Student: Which surface of the target does the binder cover at the start? The target is the nucleoid-associated protein FBFL15_1705 from Flavobacterium branchiophilum, and the design is a 93-residue minibinder.

Target sequence: MDLMGMMGKLRDTQQKMEDTKKRLDQVLIDQKSSDGFLKVSVTANGSINSLTIAEALMEDKDQLEDYLILTINKALAEAKKVNQAEMDAVTKIDMPMMPGMEDLFK

Starting binder: DPPGAGRQAFFPFQQPVLKAIQDYADNFYKKQKKKGITIIDKDYKKVKKAAKDVQKYMDENASPNIQADVLMKISRMLFKAFDLLMEMVAKVN

The two are predicted to dock like this:
């Protein structure tokens, strides 16, 4: 494959990855504590979108902090799984094997 | 590091693209120098620097689990090197 063909394929894949990353800003992962007193929404790119804290949690600072750590980390872990799956699908579909690359796998 | 694992094992698409840019730049530069053309010496150095930067970044980020952000940055760096290559070619043509 010539250099121009390689750059064309690279451009297409880069565009798809960028489009996917932009779309994942619109994908929300919701988590809540078991009692529902803390609700967290994050994007699939790992940005916190919203927090909702029930009044009951405001009475114990240490408990609130524990709820935040647990629930946010759970939401971010799920967001990372979604992100990884979506981005892997794009890169593996578009760049699995190119002409002249077979020798790299021997 | 696993024995025998080269940089190509972690970036099987990006590494050949980088090599193609380097080979194209080297062959083009050599051909123009044989013709006595020297106006692209600085451009050639820029292409070689950009290619070296891509290789360095790939080496620093080689991993069994390469994240998409790393792949996206490598692609942007490859486009930069390619753009510099095309600028060099355009000065002669």
């Amino acid at each position: 494959m010539d250099l121009m063909g390689m750059m064309g394929k690279l451009r297409d894949t880069q565009q798809k990855m960028e489009d996917t990353k932009k779309r994942l800003d619109q994908v929300l992962i919701d988590q809540k504590s078991s009692d529902g007193f803390l609700k967290v929404s994050v994007t699939a790119n790992g940005s916190i979108n919203s927090l909702t804290i029930a009044e009951a949690l405001m009475e114990d600072k240490d408990q609130l902090e524990d709820y935040l750590i647990l629930t946010i980390n759970k939401a971010l872990a799920e967001a990372k799984k979604v992100n990884q799956a979506e981005m892997d699908a794009v890169t593996k579909i578009d760049m699995p094997m190119m002409p002249g690359m077979e020798d790299l796998f021997k | 590091d696993p024995p025998g694992a080269g940089r190509q094992a972690f970036f099987p698409f990006q590494q050949p693209v980088l090599k193609a840019i380097q080979d194209y730049a080297d062959n083009f530069y050599k051909k123009q120098k044989k013709k006595g053309i020297t106006i692209i010496d600085k451009d050639y150095k820029k292409v070689k620097k950009a290619a070296k930067d891509v290789q360095k970044y790939m080496d620093e980020n080689a991993s069994p689990n390469i994240q998409a952000d790393v792949l996206m940055k490598i692609s942007r760096m490859l486009f930069k090197a390619f753009d510099l290559l095309m600028e060099m070619v355009a000065k002669v043509n």

Tutor: Mainly a methionine-rich helical face near the target's N-terminus. Binder helices 1 and 3 cover its hydrophobic L3, M4, M6, M7, L10 and M17, along with polar neighbors such as Q14 and K21. The binder also reaches M87, M95 and M98 farther along the target. All structures and outcomes here are computed by a model, so they are plausible but unconfirmed by measurement.

Student: The first round tries Q22S in binder helix 1. What does that glutamine touch, and how does serine compare?

Tutor: Q22 has no consistent contact with the target, and the substitution is predicted to be neutral. Serine makes none either, so shortening this polar side chain probably matters little. The starting binder remains the working design, the one each substitution is made on and compared with.

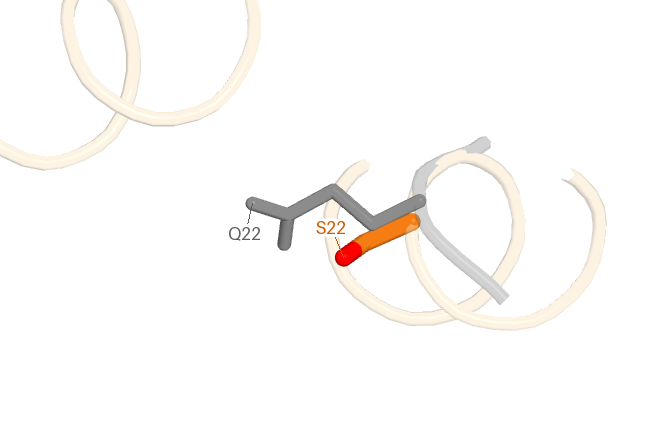
Q22S, with no target residue near enough to draw; close-ups show the old side chain in gray, the new one in orange and target residues in blue. Throughout, dashed lines are the polar contacts of just the one model drawn; only those that persist from model to model count as bonds in the text.

Student: What about Q8N, in the same helix?

Tutor: Q8 also lacks a stable contact, and the variant ranks about level. Asparagine keeps the amide on a shorter stem and finds no partner. Elsewhere, binder S75 stops packing against target Q14, at no evident cost.

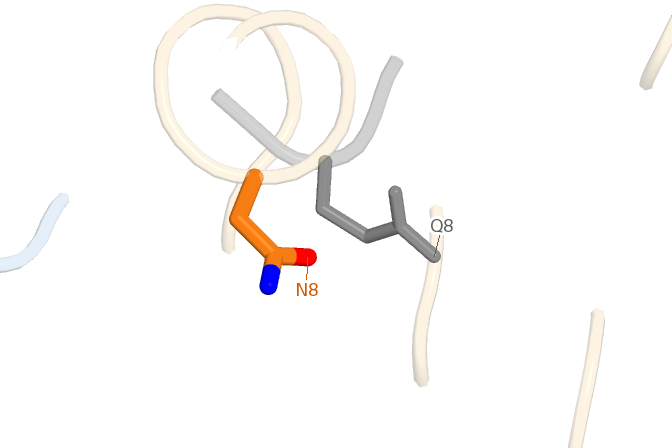
Q8N, with the old binder superposed on the new pose and no target residue within drawing range.

Student: Over in helix 3, R76 just grazes target Q14. How does R76K fare?

Tutor: Computed binding holds steady. Lysine keeps the positive charge and brushes target Q14 and E18, probably too lightly to matter.

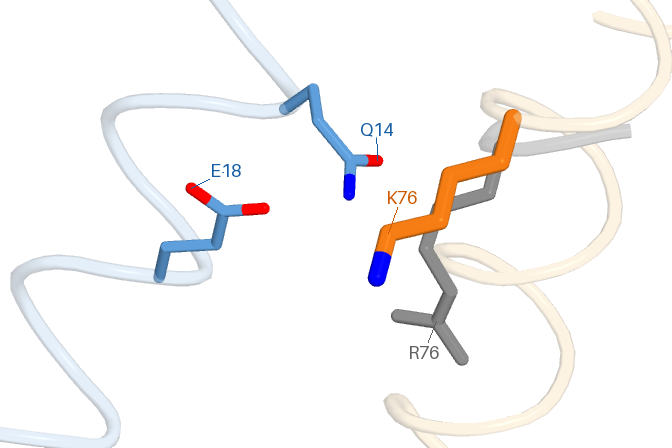
R76K beside target Q14 and E18.

Student: Binder F79, also in helix 3, rests against target M7, L10 and R11. What happens with F79I?

Tutor: It is predicted to be neutral. Isoleucine keeps M7 and R11 but loses L10. Meanwhile, binder F13 picks up target M6, binder A20 meets target L3, and binder D83 forms a salt bridge with target R11. These gains may offset the lost packing, so the ring seems replaceable by a smaller hydrophobic group.

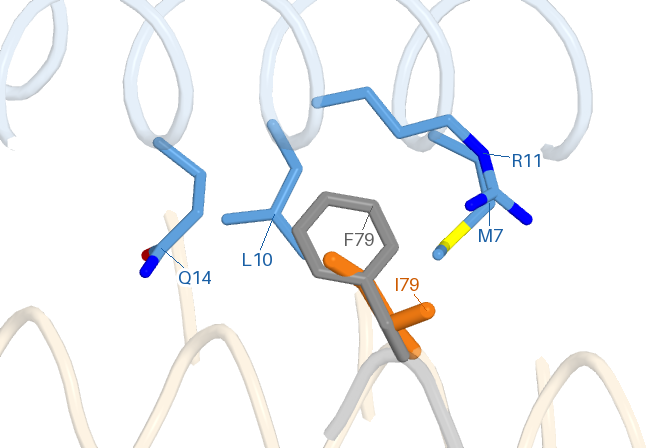
F79I with target M7, L10, R11 and Q14.

Student: Q67, in a binder loop, lightly touches target K80 and Q84. And Q67L?

Tutor: The ranking hardly moves. Leucine only skims Q84, and these polar neighbors probably offer it little hydrophobic surface to bury. The working design is still the starting sequence.

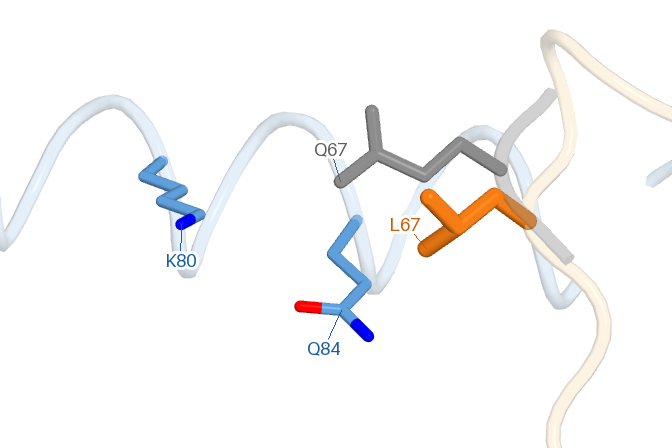
Q67L near target K80 and Q84.

Student: Binder R7, early in helix 1, has no lasting contact with the target. What does R7L do?

Tutor: It ranks higher and becomes the working design. The pose shifts, and L7 nestles against target M87, D88 and T91, with backbone hydrogen bonds to D88 and T91. Binder G4, A5 and G6 also gain backbone hydrogen bonds to D88.

The likely reason is that leucine can bury itself against the methionine and the threonine's methyl group, where a long, charged arginine would give up favorable contact with water. That may seat the start of the helix, whose free backbone NH groups suit an aspartate.

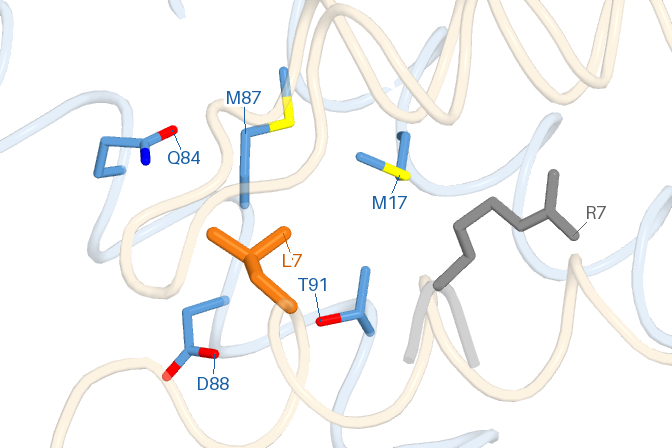
R7L with target M17, Q84, M87, D88 and T91, the old binder superposed on the new pose.

Student: Two residues along, binder A9 is just within reach of target M95. How about A9R?

Tutor: Computed binding stays about the same. Arginine lies against target M95 and F105 and hydrogen-bonds to the M95 backbone. Immobilizing a flexible, charged side chain may cost as much as these contacts return. Alanine stays.

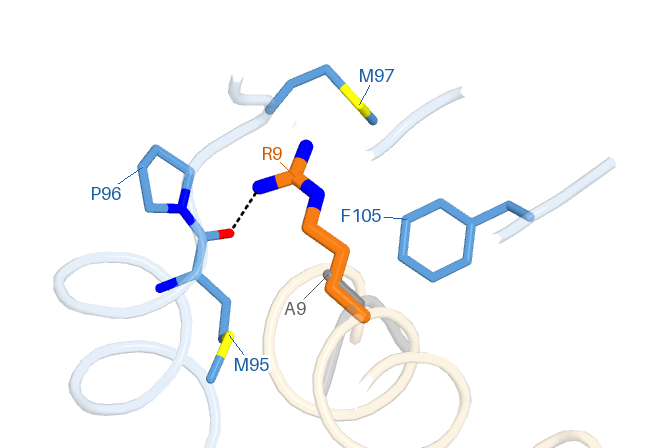
A9R with target M95, P96, M97 and F105.

Student: L78, in binder helix 3, sits against target L10. What comes of L78V?

Tutor: The prediction is neutral. Valine still reaches L10, so a shorter hydrophobic side chain appears sufficient. Around it, the binder's own Q14 gains packing on target L10, and binder R76 forms a salt bridge with target E18. Binder M72 loses a backbone hydrogen bond to target Q14, and binder S75 stops packing on target L10 and Q14. The exchanges may cancel, and leucine is kept.

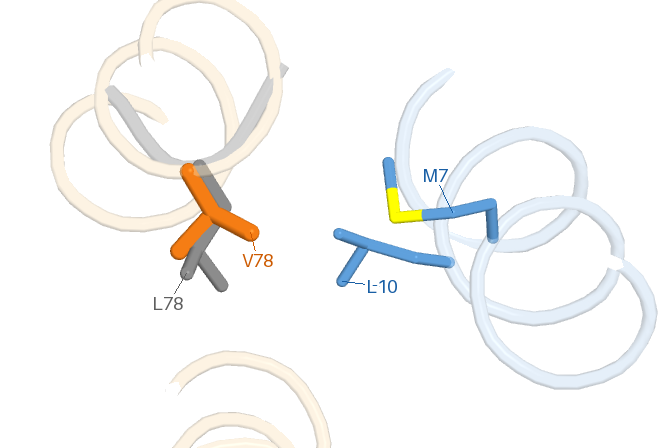
L78V next to target M7 and L10.

Student: In the working design, F13 of helix 1 lies among target M6, K9, L10 and M95. What is the result of F13I?

Tutor: Computed binding goes down. Isoleucine keeps M95 and meets target M98 and M101, but lets go of M6, K9 and L10. Binder S75 also loses target L10. Phenylalanine's flat ring apparently bridges the target's N-terminal helix and its M95 loop, a span the shorter, branched side chain seems unable to cover. F13 is retained.

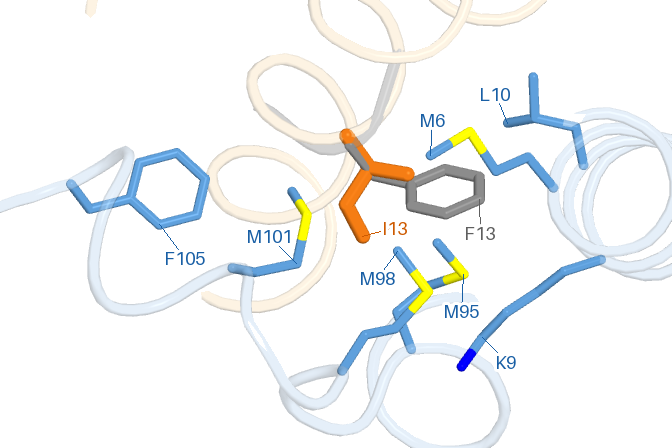
F13I amid target M6, K9, L10, M95, M98, M101 and F105.

Student: At the binder's N-terminus, D1 leans on target K92. Does D1E change anything?

Tutor: It ranks much the same. Glutamate keeps the charge but makes only glancing contact with target K92, P96 and M97, while binder R76 gains a salt bridge to target E18. A chain end is probably mobile enough to accept either acid, and D1 stays.

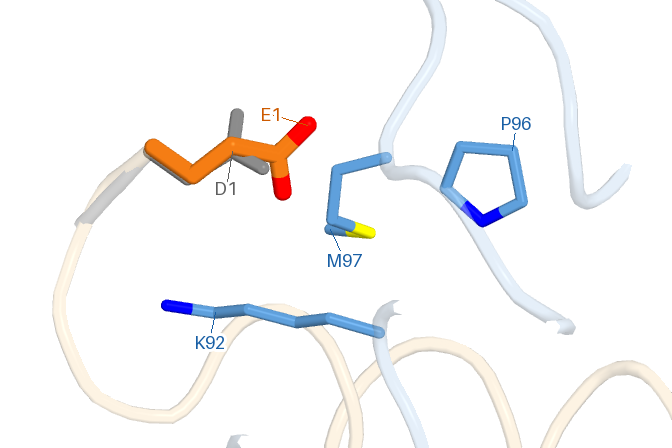
D1E near target K92, P96 and M97.

Student: Binder L7 packs against target M87, D88 and T91 and makes backbone hydrogen bonds there. How does L7V compare?

Tutor: It is predicted to be deleterious, so leucine stays. Valine holds no stable contact with the target. Binder A5 and G6 lose their backbone hydrogen bonds to target D88, and binder A68 loses one to target Q84. Hydrophobicity alone seems insufficient: valine is probably too short, and its branching next to the backbone is less comfortable in a helix.

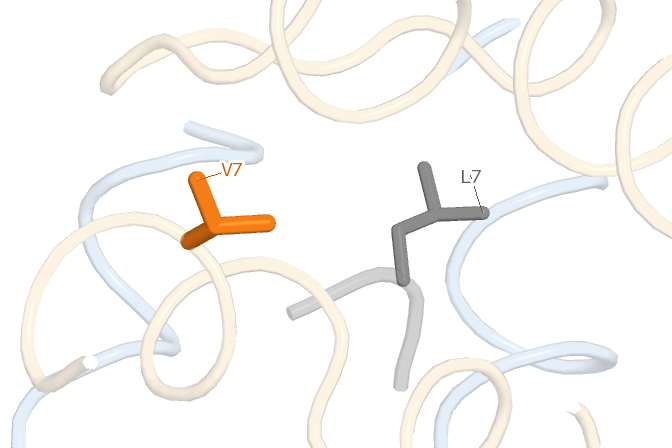
L7V, with the old binder overlaid on the new pose and no target residue close enough to show.

Student: G4, in the binder's opening loop, has a backbone hydrogen bond to target D88. What about G4H?

Tutor: Computed binding is essentially unchanged. Histidine packs against target Q84 and D88 in place of that hydrogen bond, perhaps an even trade. There is apparently room for a side chain, but the working design keeps glycine.

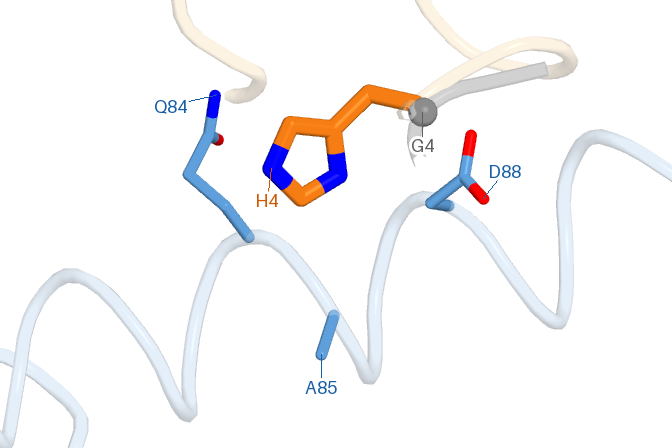
G4H with target Q84, A85 and D88.

Student: Back at binder F13, with its contacts to target M6, K9, L10 and M95, what does F13W do?

Tutor: It ranks far lower and is dropped. Tryptophan packs against target K9, M95 and M98 and hydrogen-bonds to the M95 backbone, but loses M6 and L10. The pose shifts, and binder G4, A5 and G6 all lose their backbone hydrogen bonds to D88. The larger ring may not fit without displacing the start of helix 1. Both replacements at this position give up M6 and L10, which suggests phenylalanine has the shape to reach them.

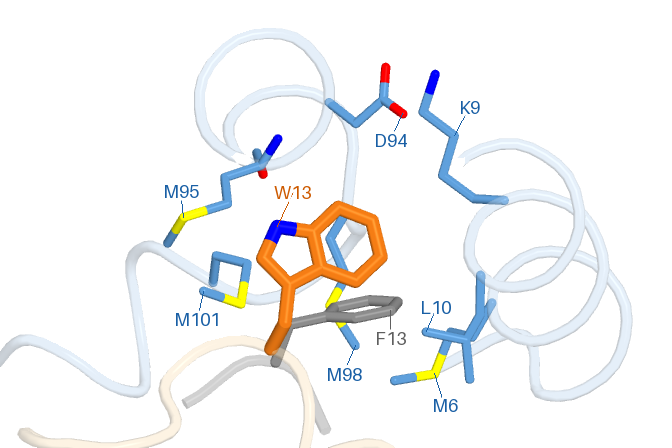
F13W among target M6, K9, L10, D94, M95, M98 and M101.

Student: And L7Y, replacing the leucine that rests on target M87, D88 and T91?

Tutor: Computed binding goes down, and leucine remains. Tyrosine finds no lasting contact. Binder L71 gains packing on target M17, but binder A68 loses its backbone hydrogen bond to target Q84. The rigid ring is probably too bulky here. Taken with arginine and valine, this points to a site that suits a nonpolar side chain of leucine's size and shape.

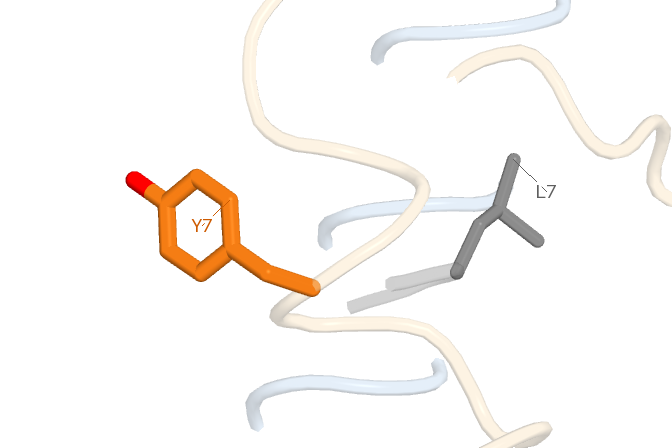
L7Y, with the old binder superposed on the new pose and no target residue near enough to appear.

Student: P16, within binder helix 1, makes only faint contact with target M6. How does P16A turn out?

Tutor: It is predicted to be beneficial and joins L7 in the working design. Alanine touches M6 just as faintly, and binder G6 loses a backbone hydrogen bond to target T91, so the contacts don't explain the gain. One possibility lies within the binder. Proline lacks the backbone NH needed for helical hydrogen bonding, whereas alanine favors a helix and may steady the segment carrying F13 and V17.

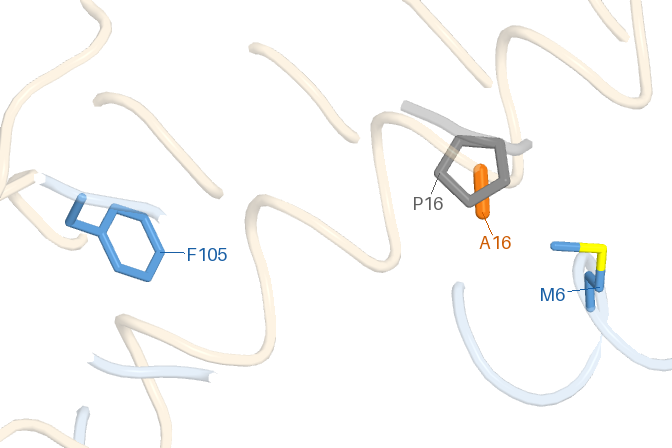
P16A with target M6 and F105.

Student: In helix 3, binder M86 packs against target M4. What follows from M86H?

Tutor: It ranks about even, and methionine is kept. The more polar histidine has no consistent contact with the target, which suggests that this peripheral packing contributes little.

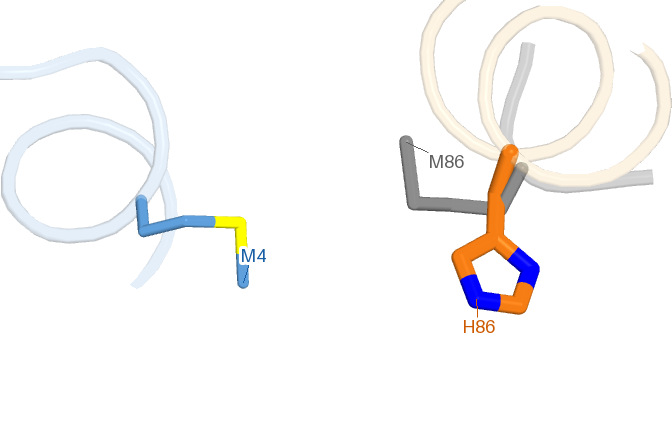
M86H beside target M4.

Student: Which design comes out best overall?

Tutor: The one carrying R7L and P16A. It ranks far higher than the start, and the model is confident in its predicted interface.

Final binder: DPPGAGLQAFFPFQQAVLKAIQDYADNFYKKQKKKGITIIDKDYKKVKKAAKDVQKYMDENASPNIQADVLMKISRMLFKAFDLLMEMVAKVN

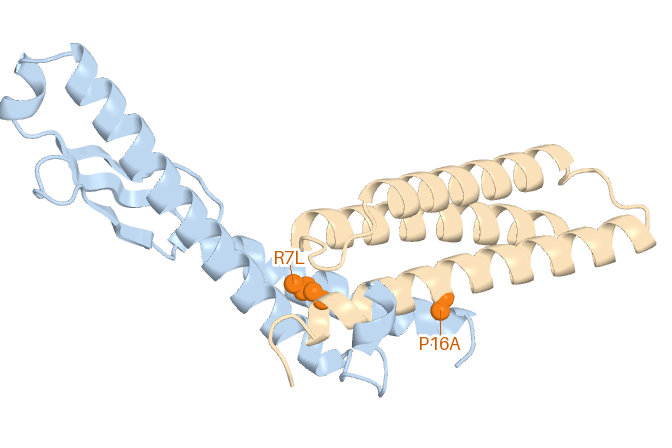
The whole final complex, with the target in pale blue, the binder in pale orange and side chains that differ from the start as orange spheres.

Student: So what does this target want from a binder?

Tutor: The predictions favor hydrophobic coverage of its N-terminal helix, together with a grip near target D88. Binder position 13 suits phenylalanine, which links target M6, K9 and L10 to M95. Position 7 suits leucine, which sits on target M87, D88 and T91 while the nearby binder backbone hydrogen-bonds to D88. At position 16, alanine is preferred to proline, possibly for the helix's sake.

Binder V17, I21, Y24, M72, S75 and F82 also line the target's N-terminal helix, though no round tests them. Positions 78 and 79 each tolerate a smaller hydrophobic side chain, and the substitutions tried at the edges make little difference, even when they add contacts.

The predictions argue against arginine, valine or tyrosine at binder position 7, and against isoleucine or especially tryptophan at position 13. At both sites, a close fit appears to matter more than sheer size or hydrophobicity.